# Exploring nanobody substitutions against FAM136A

The target is human protein FAM136A.

Target sequence: AELQQLRVQEAVESMVKSLERENIRKMQGLMFRCSASCCEDSQASMKQVHQCIERCHVPLAQAQALVTSELEKFQDRLARCTMHCNDKAKDSIDAGSKELQVKQQLDSCVTKCVDDHMHLIPTMTKKMKEALLSIGK

Starting nanobody, numbered sequentially along the chain: EVQLVESGGGLVQAGGSLRLSCAASGFTSDLYYMYWYRQAPGKQRVVVASIDFLGSTKYSNSVKGRFTISRDNAKNTVYLQMNSLKPEDTAVYYCARRDLADLVYEYHWGQGTQVTVSS

Backbone model:
């Protein structure tokens, strides 16, 4: 379980760092440039400048929400898979199975959950990158 | 051993301000969600603010515009700036953390800090 936790954690962190470096950071830079432009109109009221800056933040907020939502769905699916494994292990113990055997079966079940979900990461990453590019328009 | 420690609570007059801190230690993940919850006497614990692993923030309608959540990753600390406080904001405030990609949904909780807003 601890080894599988590290595997998933490292893979997801790598994906998030890639999305941040390649997509989110660029959008953050655009947001700041857009905001700076809002401040250049000496004829704008204070309220108009504030509203201009608020509009500049919308694409970045949408991008962050998209990534967070997709990763929440991923974690929810994985957690349901591992929770099923734990339920089966508890049932086996309640039925009198030996603890060592149950532990081995639990570890195998969790490993399969992680393997299956790890295989989804490349497709999920590609889908998110494509969606992030469409927001940047 | 993971730990969350809140501080900054206290007694304040209505209309006043407080800044709560939540210091984290022992966590190994760089990607996490942080939440501020509050529990008024006799009520259920409810979320008032959150910040996700990309820095996006969310607020309950009751505190929007008055409270601001922020993060200092160098100090492993998350803050809640509470302005224009009302007696209704009186509660024990808890920080909570959930790591991204945890195999189980598990929140880690602090012990809470009391905020009392007098009229």

All structures and binding effects described here are computed rather than measured.

## Trial 1: F53→Y/L103→Y

Consider F53→Y/L103→Y in the binder. Does it raise, lower, or preserve predicted binding?

Result: It lowers it, so the starting design remains the parent sequence.

In CDR2, F53 rests against target V16, T68 and L71. Tyrosine loses T68, perhaps because its hydroxyl suits this largely nonpolar patch poorly. In CDR3, Y103 reaches target V8 but gives up the hydrogen bonds from leucine's backbone to target Q5 and T82. Either substitution could be responsible.

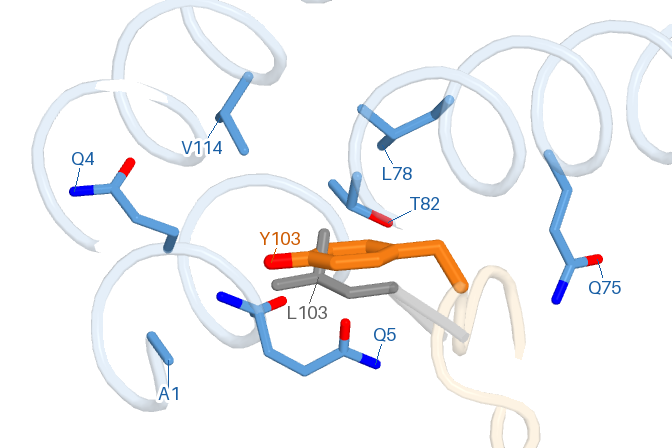
L103→Y near target Q4, Q5, L78 and T82, with the old side chain gray, the new one orange and target residues blue. Here and below, any dashes link polar atoms that lie close in one sampled model; only those that persist from model to model count as bonds in the text.

## Trial 2: F53→L/T57→A/A101→S/Y105→V

Is F53→L/T57→A/A101→S/Y105→V expected to enhance or reduce affinity?

Result: It is expected to enhance it, and all four substitutions enter the parent sequence.

The smaller L53 still meets target V16, T68 and L71, and V105 still meets target Q75, so neither contact needs a ring. Binder residue 101 moves from target V8 and V12 to the polar Q9, while position 57 has no lasting contact in either form. Binder R98 also gains a salt bridge to target D76. No single substitution can take the credit.

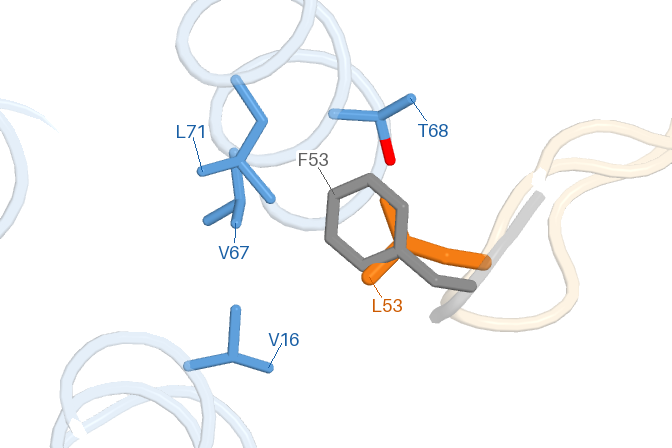
F53→L among target V16, V67, T68 and L71.

## Trial 3: S56→G/D102→S

If we introduce S56→G/D102→S, should we expect the binder to improve?

Result: Yes, improvement is expected, and both substitutions carry forward.

Binder position 56 only grazes target Q64 either way. S102 loses aspartate's hydrogen bond to target Q5 but keeps the backbone bond to Q75. Nearby, binder L54 and L100 gain contacts with target I24 and L71, respectively, so the smaller residues may help the loops settle.

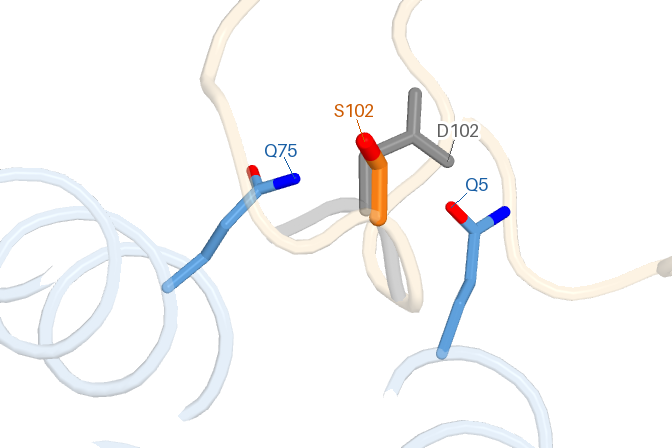
D102→S beside target Q5 and Q75.

## Trial 4: L54→F/S102→D

Is the L54→F/S102→D variant predicted to bind less well than the parent sequence?

Result: No, about as well. Neither substitution is kept.

F54 holds target Q64 and V67 but loses I24 and the backbone hydrogen bond to Q64. D102 restores the bond to target Q5, so gains and losses may cancel.

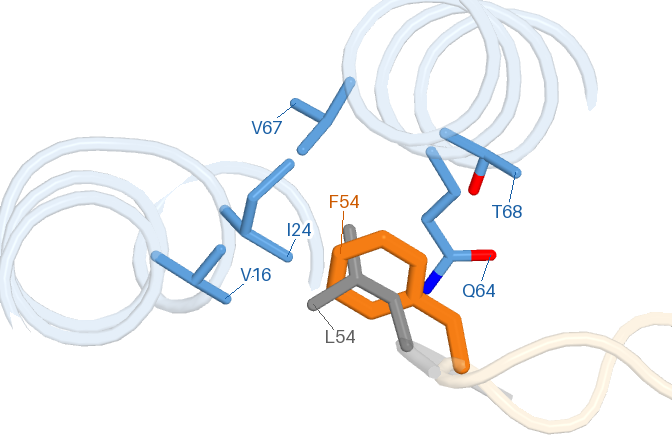
L54→F near target I24, Q64 and V67.

## Trial 5: T28→Y/Y33→R/V104→Y/V105→T

Consider T28→Y/Y33→R/V104→Y/V105→T. Does predicted binding rise, fall, or hold?

Result: It falls sharply, and the parent sequence stands.

R33 forms a salt bridge with target E72 but loses tyrosine's hold on T68. Y28 reaches target V16, K17 and E20, Y104 adds target T82, M83 and N86, and T105 only brushes the surface. The binder shifts, and its L31 leaves target V12, E13 and V16. The new contacts apparently cannot replace those lost.

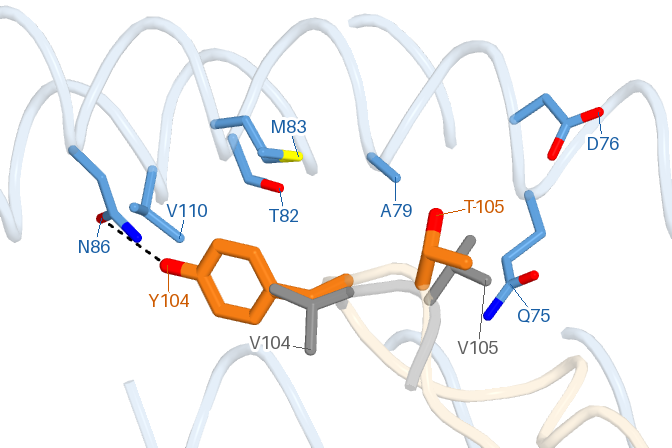
V104→Y/V105→T near target Q75, A79, T82, M83 and N86.

## Trial 6: G56→Y/R98→K/S101→N/S102→D

Should G56→Y/R98→K/S101→N/S102→D be affinity-enhancing or affinity-reducing?

Result: It is expected to be strongly reducing, and the set is dropped.

Binder R98 hydrogen-bonds to target Q75 and pairs with D76. Lysine keeps the charge but makes neither bond, plausibly because it lacks arginine's broad array of hydrogen-bond donors. D102 trades a backbone bond to target Q75 for a bond to Q5. Y56 gains target A61 and N101 bonds to target Q9, but the four effects cannot be separated.

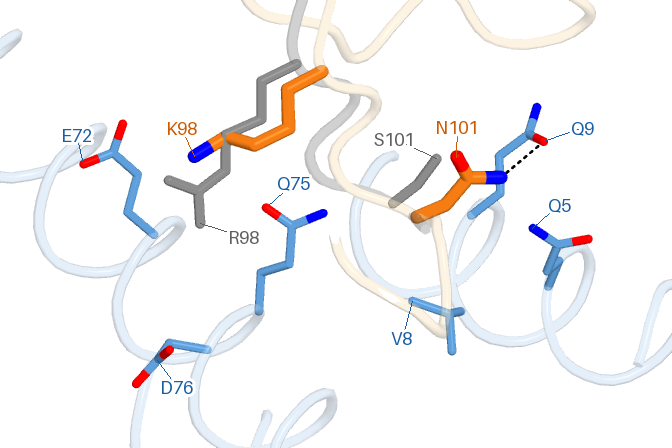
S101→N/R98→K with target Q9, E72, Q75 and D76.

## Trial 7: Y33→I/S101→P

Should we expect Y33→I/S101→P to improve the binder?

Result: No, expect no meaningful change. The parent sequence stays.

I33 lies against target T68 and E72 without tyrosine's hydrogen bonds. The nonpolar ring of P101 adds target V8, V12 and F74, while binder R98 and D99 lose bonds to target Q75. Extra packing may be offsetting lost polar contacts.

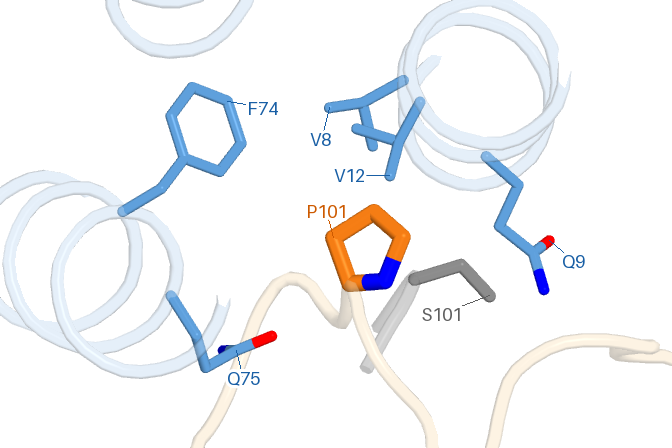
S101→P near target V8, Q9, V12 and F74.

## Trial 8: L100→T/S102→Q

Does the L100→T/S102→Q variant bind less well than the parent sequence in the model?

Result: Yes, it is predicted to bind less well and is set aside.

Binder L100 sits against target L71 and E72, whereas the shorter, more polar threonine merely skims target Q75. Q102 adds a hydrogen bond to target Q5, but binder Y33 loses one to target E72. Lost leucine packing is a plausible cause, though it is not isolated.

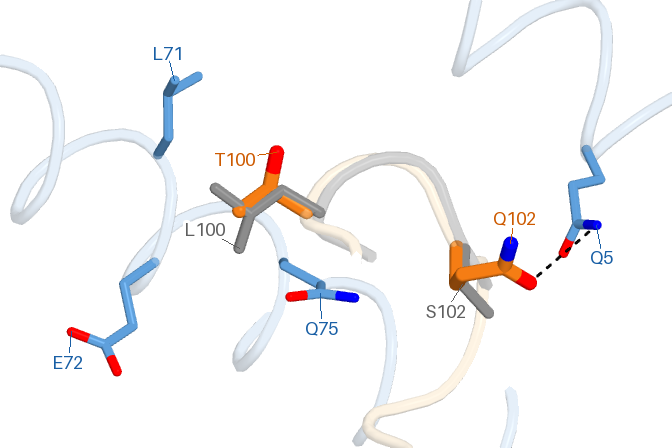
S102→Q/L100→T with target Q5, L71, E72 and Q75.

## Trial 9: L54→F/V105→R

Take L54→F/V105→R. Does it raise, lower, or preserve computed binding?

Result: It roughly preserves it, leaving the parent sequence unchanged.

R105 exchanges valine's contact with target Q75 for a salt bridge to the acidic D76. F54 again loses target I24 and the backbone bond to Q64. In this pairing, complementary charge brings no net gain.

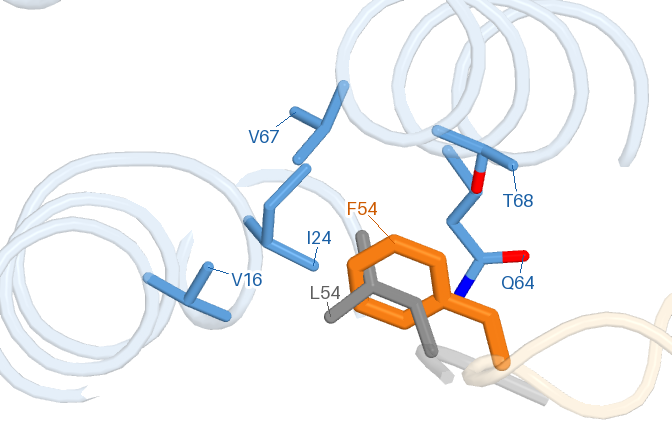
L54→F beside target V16, I24, Q64 and V67.

## Trial 10: S101→P/V105→P

Is S101→P/V105→P expected to enhance or reduce affinity?

Result: It is expected to do neither, and the prolines are not adopted.

P101 again covers target V8, Q9 and V12, while P105 touches target A79 instead of Q75. Binder CDR2 loses some packing against target V16, I24 and T68, which may balance any benefit in CDR3.

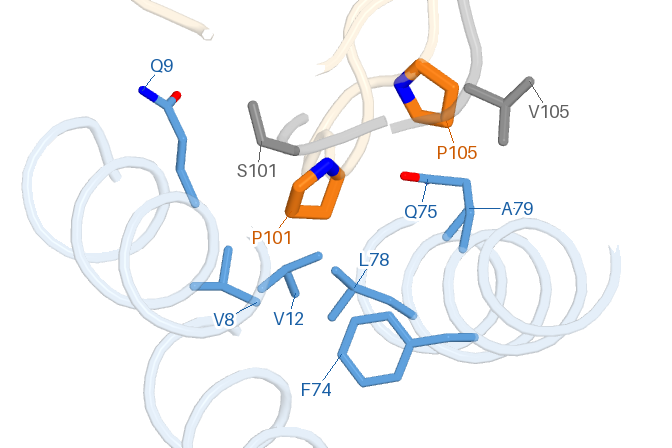
S101→P/V105→P near target V8, V12, Q75 and A79.

## Trial 11: D52→N/L100→I

If we make D52→N/L100→I, should the binder improve?

Result: No meaningful change is expected, so the parent sequence is retained.

N52 keeps aspartate's hydrogen bond and packing with target T68, suggesting that the charge is dispensable. I100 keeps target L71 and E72 and adds Q75, as suits a nonpolar side chain of leucine's size.

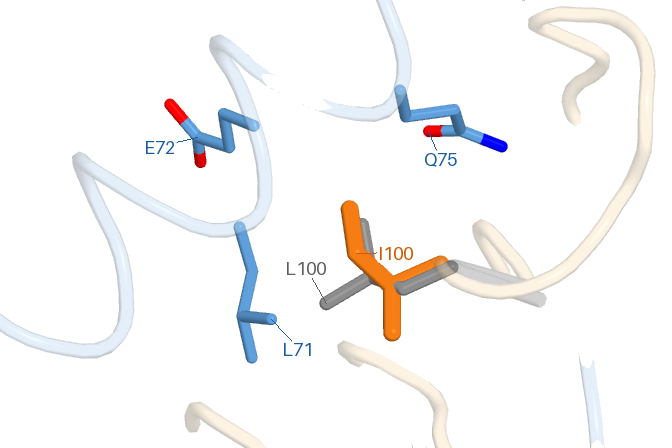
L100→I beside target L71, E72 and Q75.

## Trial 12: D52→N/V104→S

Is the D52→N/V104→S variant predicted to bind more weakly than the parent sequence?

Result: No, about equally well, though it is not carried forward.

This time N52 touches target T68 without a hydrogen bond. Binder residue 104 bonds to target Q75 through its backbone, which serine supplies just as valine does. That may explain why the swap is tolerated.

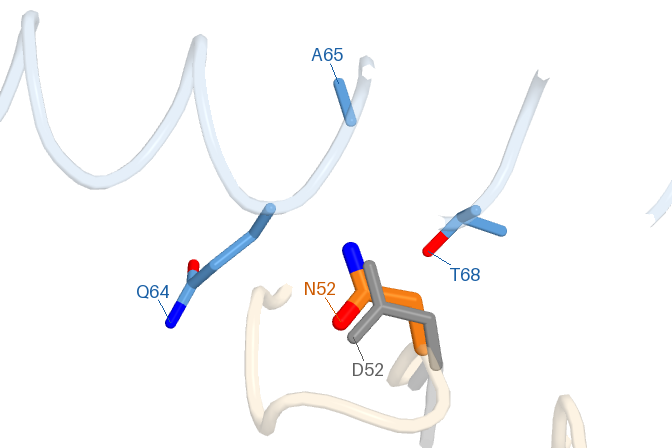
D52→N near target Q64, A65 and T68.

## Trial 13: Y33→N/G56→S/S101→G/S102→G

Consider Y33→N/G56→S/S101→G/S102→G. Does it raise, lower, or preserve modelled binding?

Result: It lowers it greatly, and the variant is discarded.

In the parent sequence, Y33 engages target T68 and E72, G56 grazes target Q64, and the two serines meet target Q9 and Q75. The variant cannot be placed reliably, so contacts cannot explain the decline. Adjacent glycines might loosen CDR3, but that is conjecture.

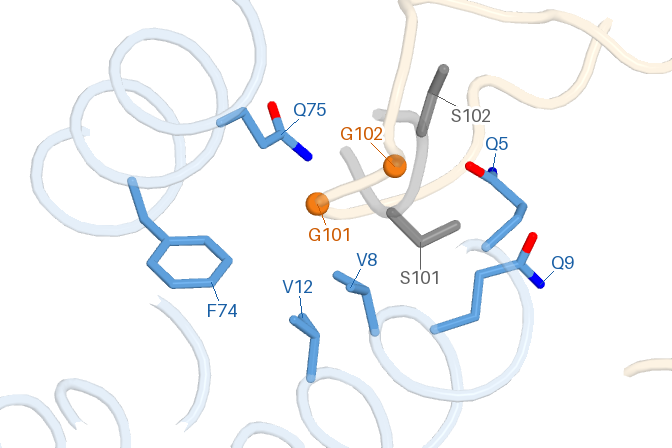
S101→G/S102→G with target Q5, Q9 and Q75.

## Trial 14: D52→T/S102→Y

Would D52→T/S102→Y enhance or reduce affinity?

Result: It is expected to reduce it, so neither substitution stays.

T52 touches target T68 without aspartate's hydrogen bond, while Y102 adds packing against target Q5 and keeps its backbone bond to Q75. Trial 12 tolerates losing the bond at position 52, so that alone is an unlikely cause. Binder Y33 also loses packing against target T68, which may contribute.

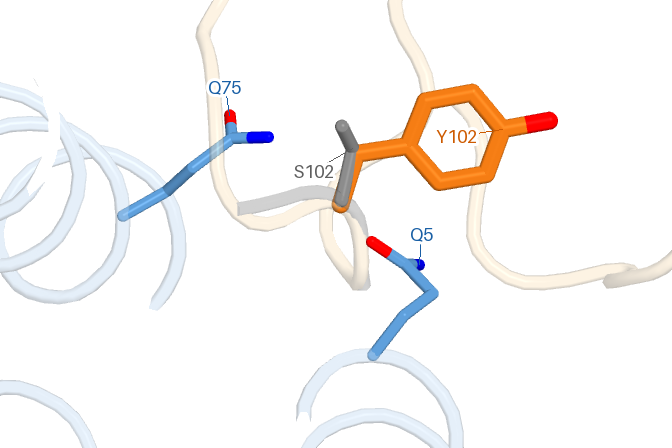
S102→Y beside target Q5 and Q75.

## Trial 15: D52→Q/L100→S/S101→Q/L103→Y

If we introduce D52→Q/L100→S/S101→Q/L103→Y, should we expect a better binder?

Result: No, expect a large decline. The parent sequence remains.

The larger Q52, Q101 and Y103 reach further target residues, including A65, V12 and L78, respectively. S100, however, gives up leucine's packing against target L71 and E72 for a backbone bond to Q75. As in trial 8, a small polar residue at binder position 100 is a suspect.

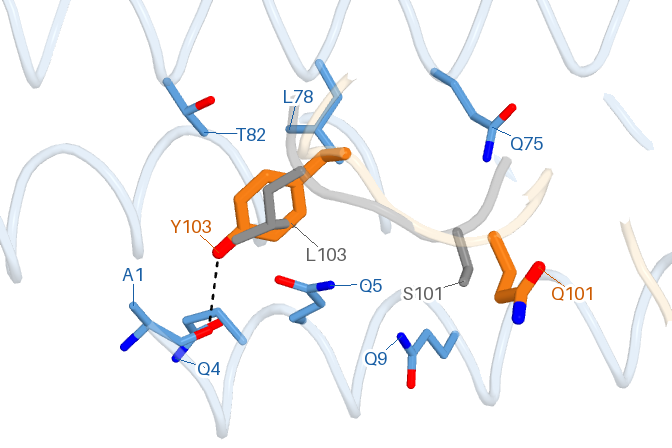
L103→Y/S101→Q near target A1, Q5, Q9, L78 and T82.

## Trial 16: T28→Y/L103→Y

Does the T28→Y/L103→Y variant have weaker predicted binding than the parent sequence?

Result: No, it is about the same, and the parent sequence is kept.

Y28 retains threonine's backbone bond to target Q9. Y103 loses target V8, adds L78 and V110, and keeps the backbone bond to T82. Tyrosine can evidently fit here, which cautions against blaming it alone for trials 1 and 15.

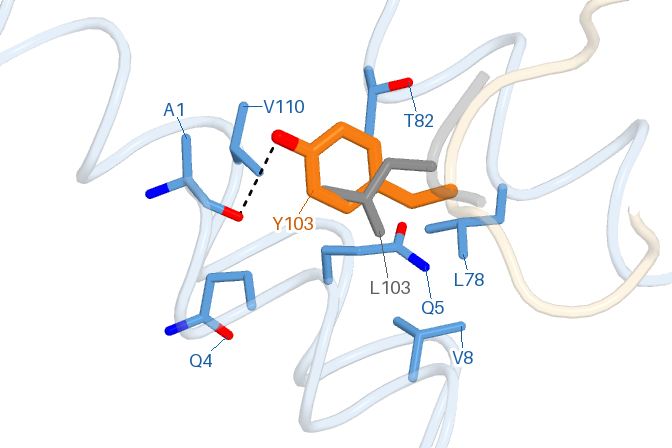
L103→Y among target Q4, Q5, L78, T82 and V110.

## Trial 17: T28→L/L31→W

Consider T28→L/L31→W. Does predicted binding rise, fall, or hold?

Result: It falls, and both substitutions are left behind.

In CDR1, L28 loses the backbone bond to target Q9, and W31 covers the same target V12, E13 and V16 as leucine. Binder L100 also leaves target L71. The bulky ring may disturb the fit, but the contacts do not settle the cause.

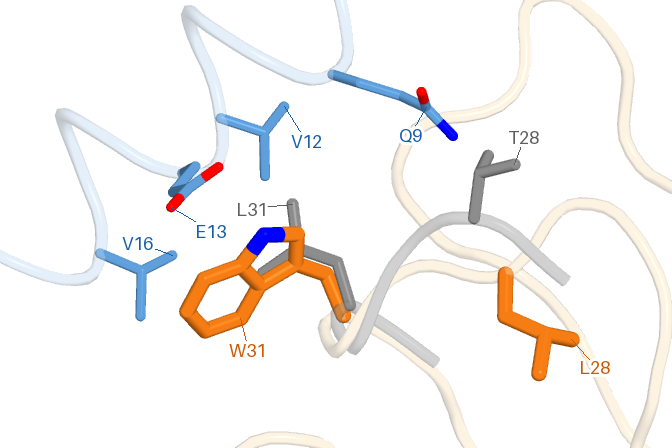
L31→W/T28→L with target Q9, V12, E13 and V16.

## Trial 18: Y33→I/L54→F

Is Y33→I/L54→F expected to be affinity-enhancing or affinity-reducing?

Result: It is expected to be enhancing, and both substitutions are adopted.

I33 sheds tyrosine's hydrogen bonds but stays against target T68 and E72. F54 trades target I24 for V16 and keeps the backbone bond to Q64, unlike in trials 4 and 9. Binder R98 gains a salt bridge and a hydrogen bond with target E72. Each substitution appears earlier in pairs that change little, so the benefit may depend on their combination.

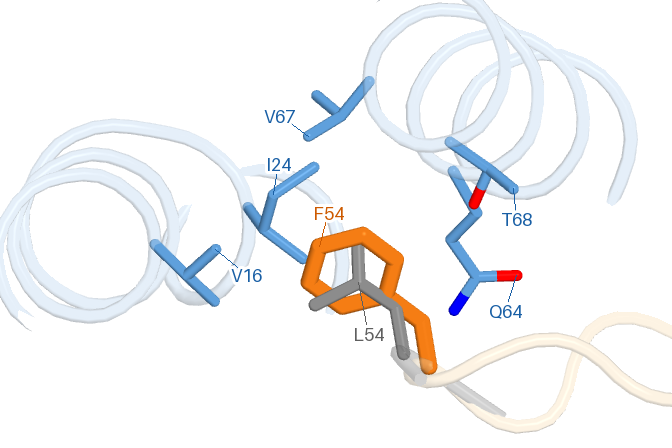
L54→F among target V16, Q64, V67 and T68.

## What FAM136A wants from a binder

The best design carries Y33→I/F53→L/L54→F/S56→G/T57→A/A101→S/D102→S/Y105→V. It is predicted to be far better than the start, with a confidently modelled interface.

Final sequence: EVQLVESGGGLVQAGGSLRLSCAASGFTSDLYIMYWYRQAPGKQRVVVASIDLFGGAKYSNSVKGRFTISRDNAKNTVYLQMNSLKPEDTAVYYCARRDLSSLVVEYHWGQGTQVTVSS

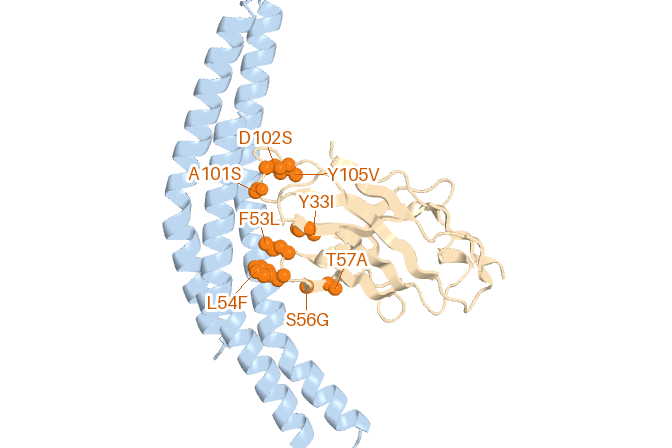
The final complex, with the target pale blue, the binder pale orange and side chains that differ from the start as orange spheres.

The predictions favor nonpolar side chains fitted against the target's helices. Binder L31 covers target V12 and V16, binder I33 meets target T68 and E72, and binder L53 and F54 span target V16, V67 and L71. Binder position 100 does well with leucine or isoleucine against target L71.

The favored polar contacts center on target Q75, which bonds to binder R98 and the backbones of binder D99, S102 and V104. That arginine also pairs with target E72 and D76. Binder S101 and L103 hold target Q5, and binder position 52 accepts aspartate or asparagine beside target T68.

Because the substitutions come in groups, the warnings are inferences. In the binder, the predictions disfavor small polar residues at 100, lysine at 98, glycines at both 101 and 102, and added bulk that comes at the cost of existing contacts.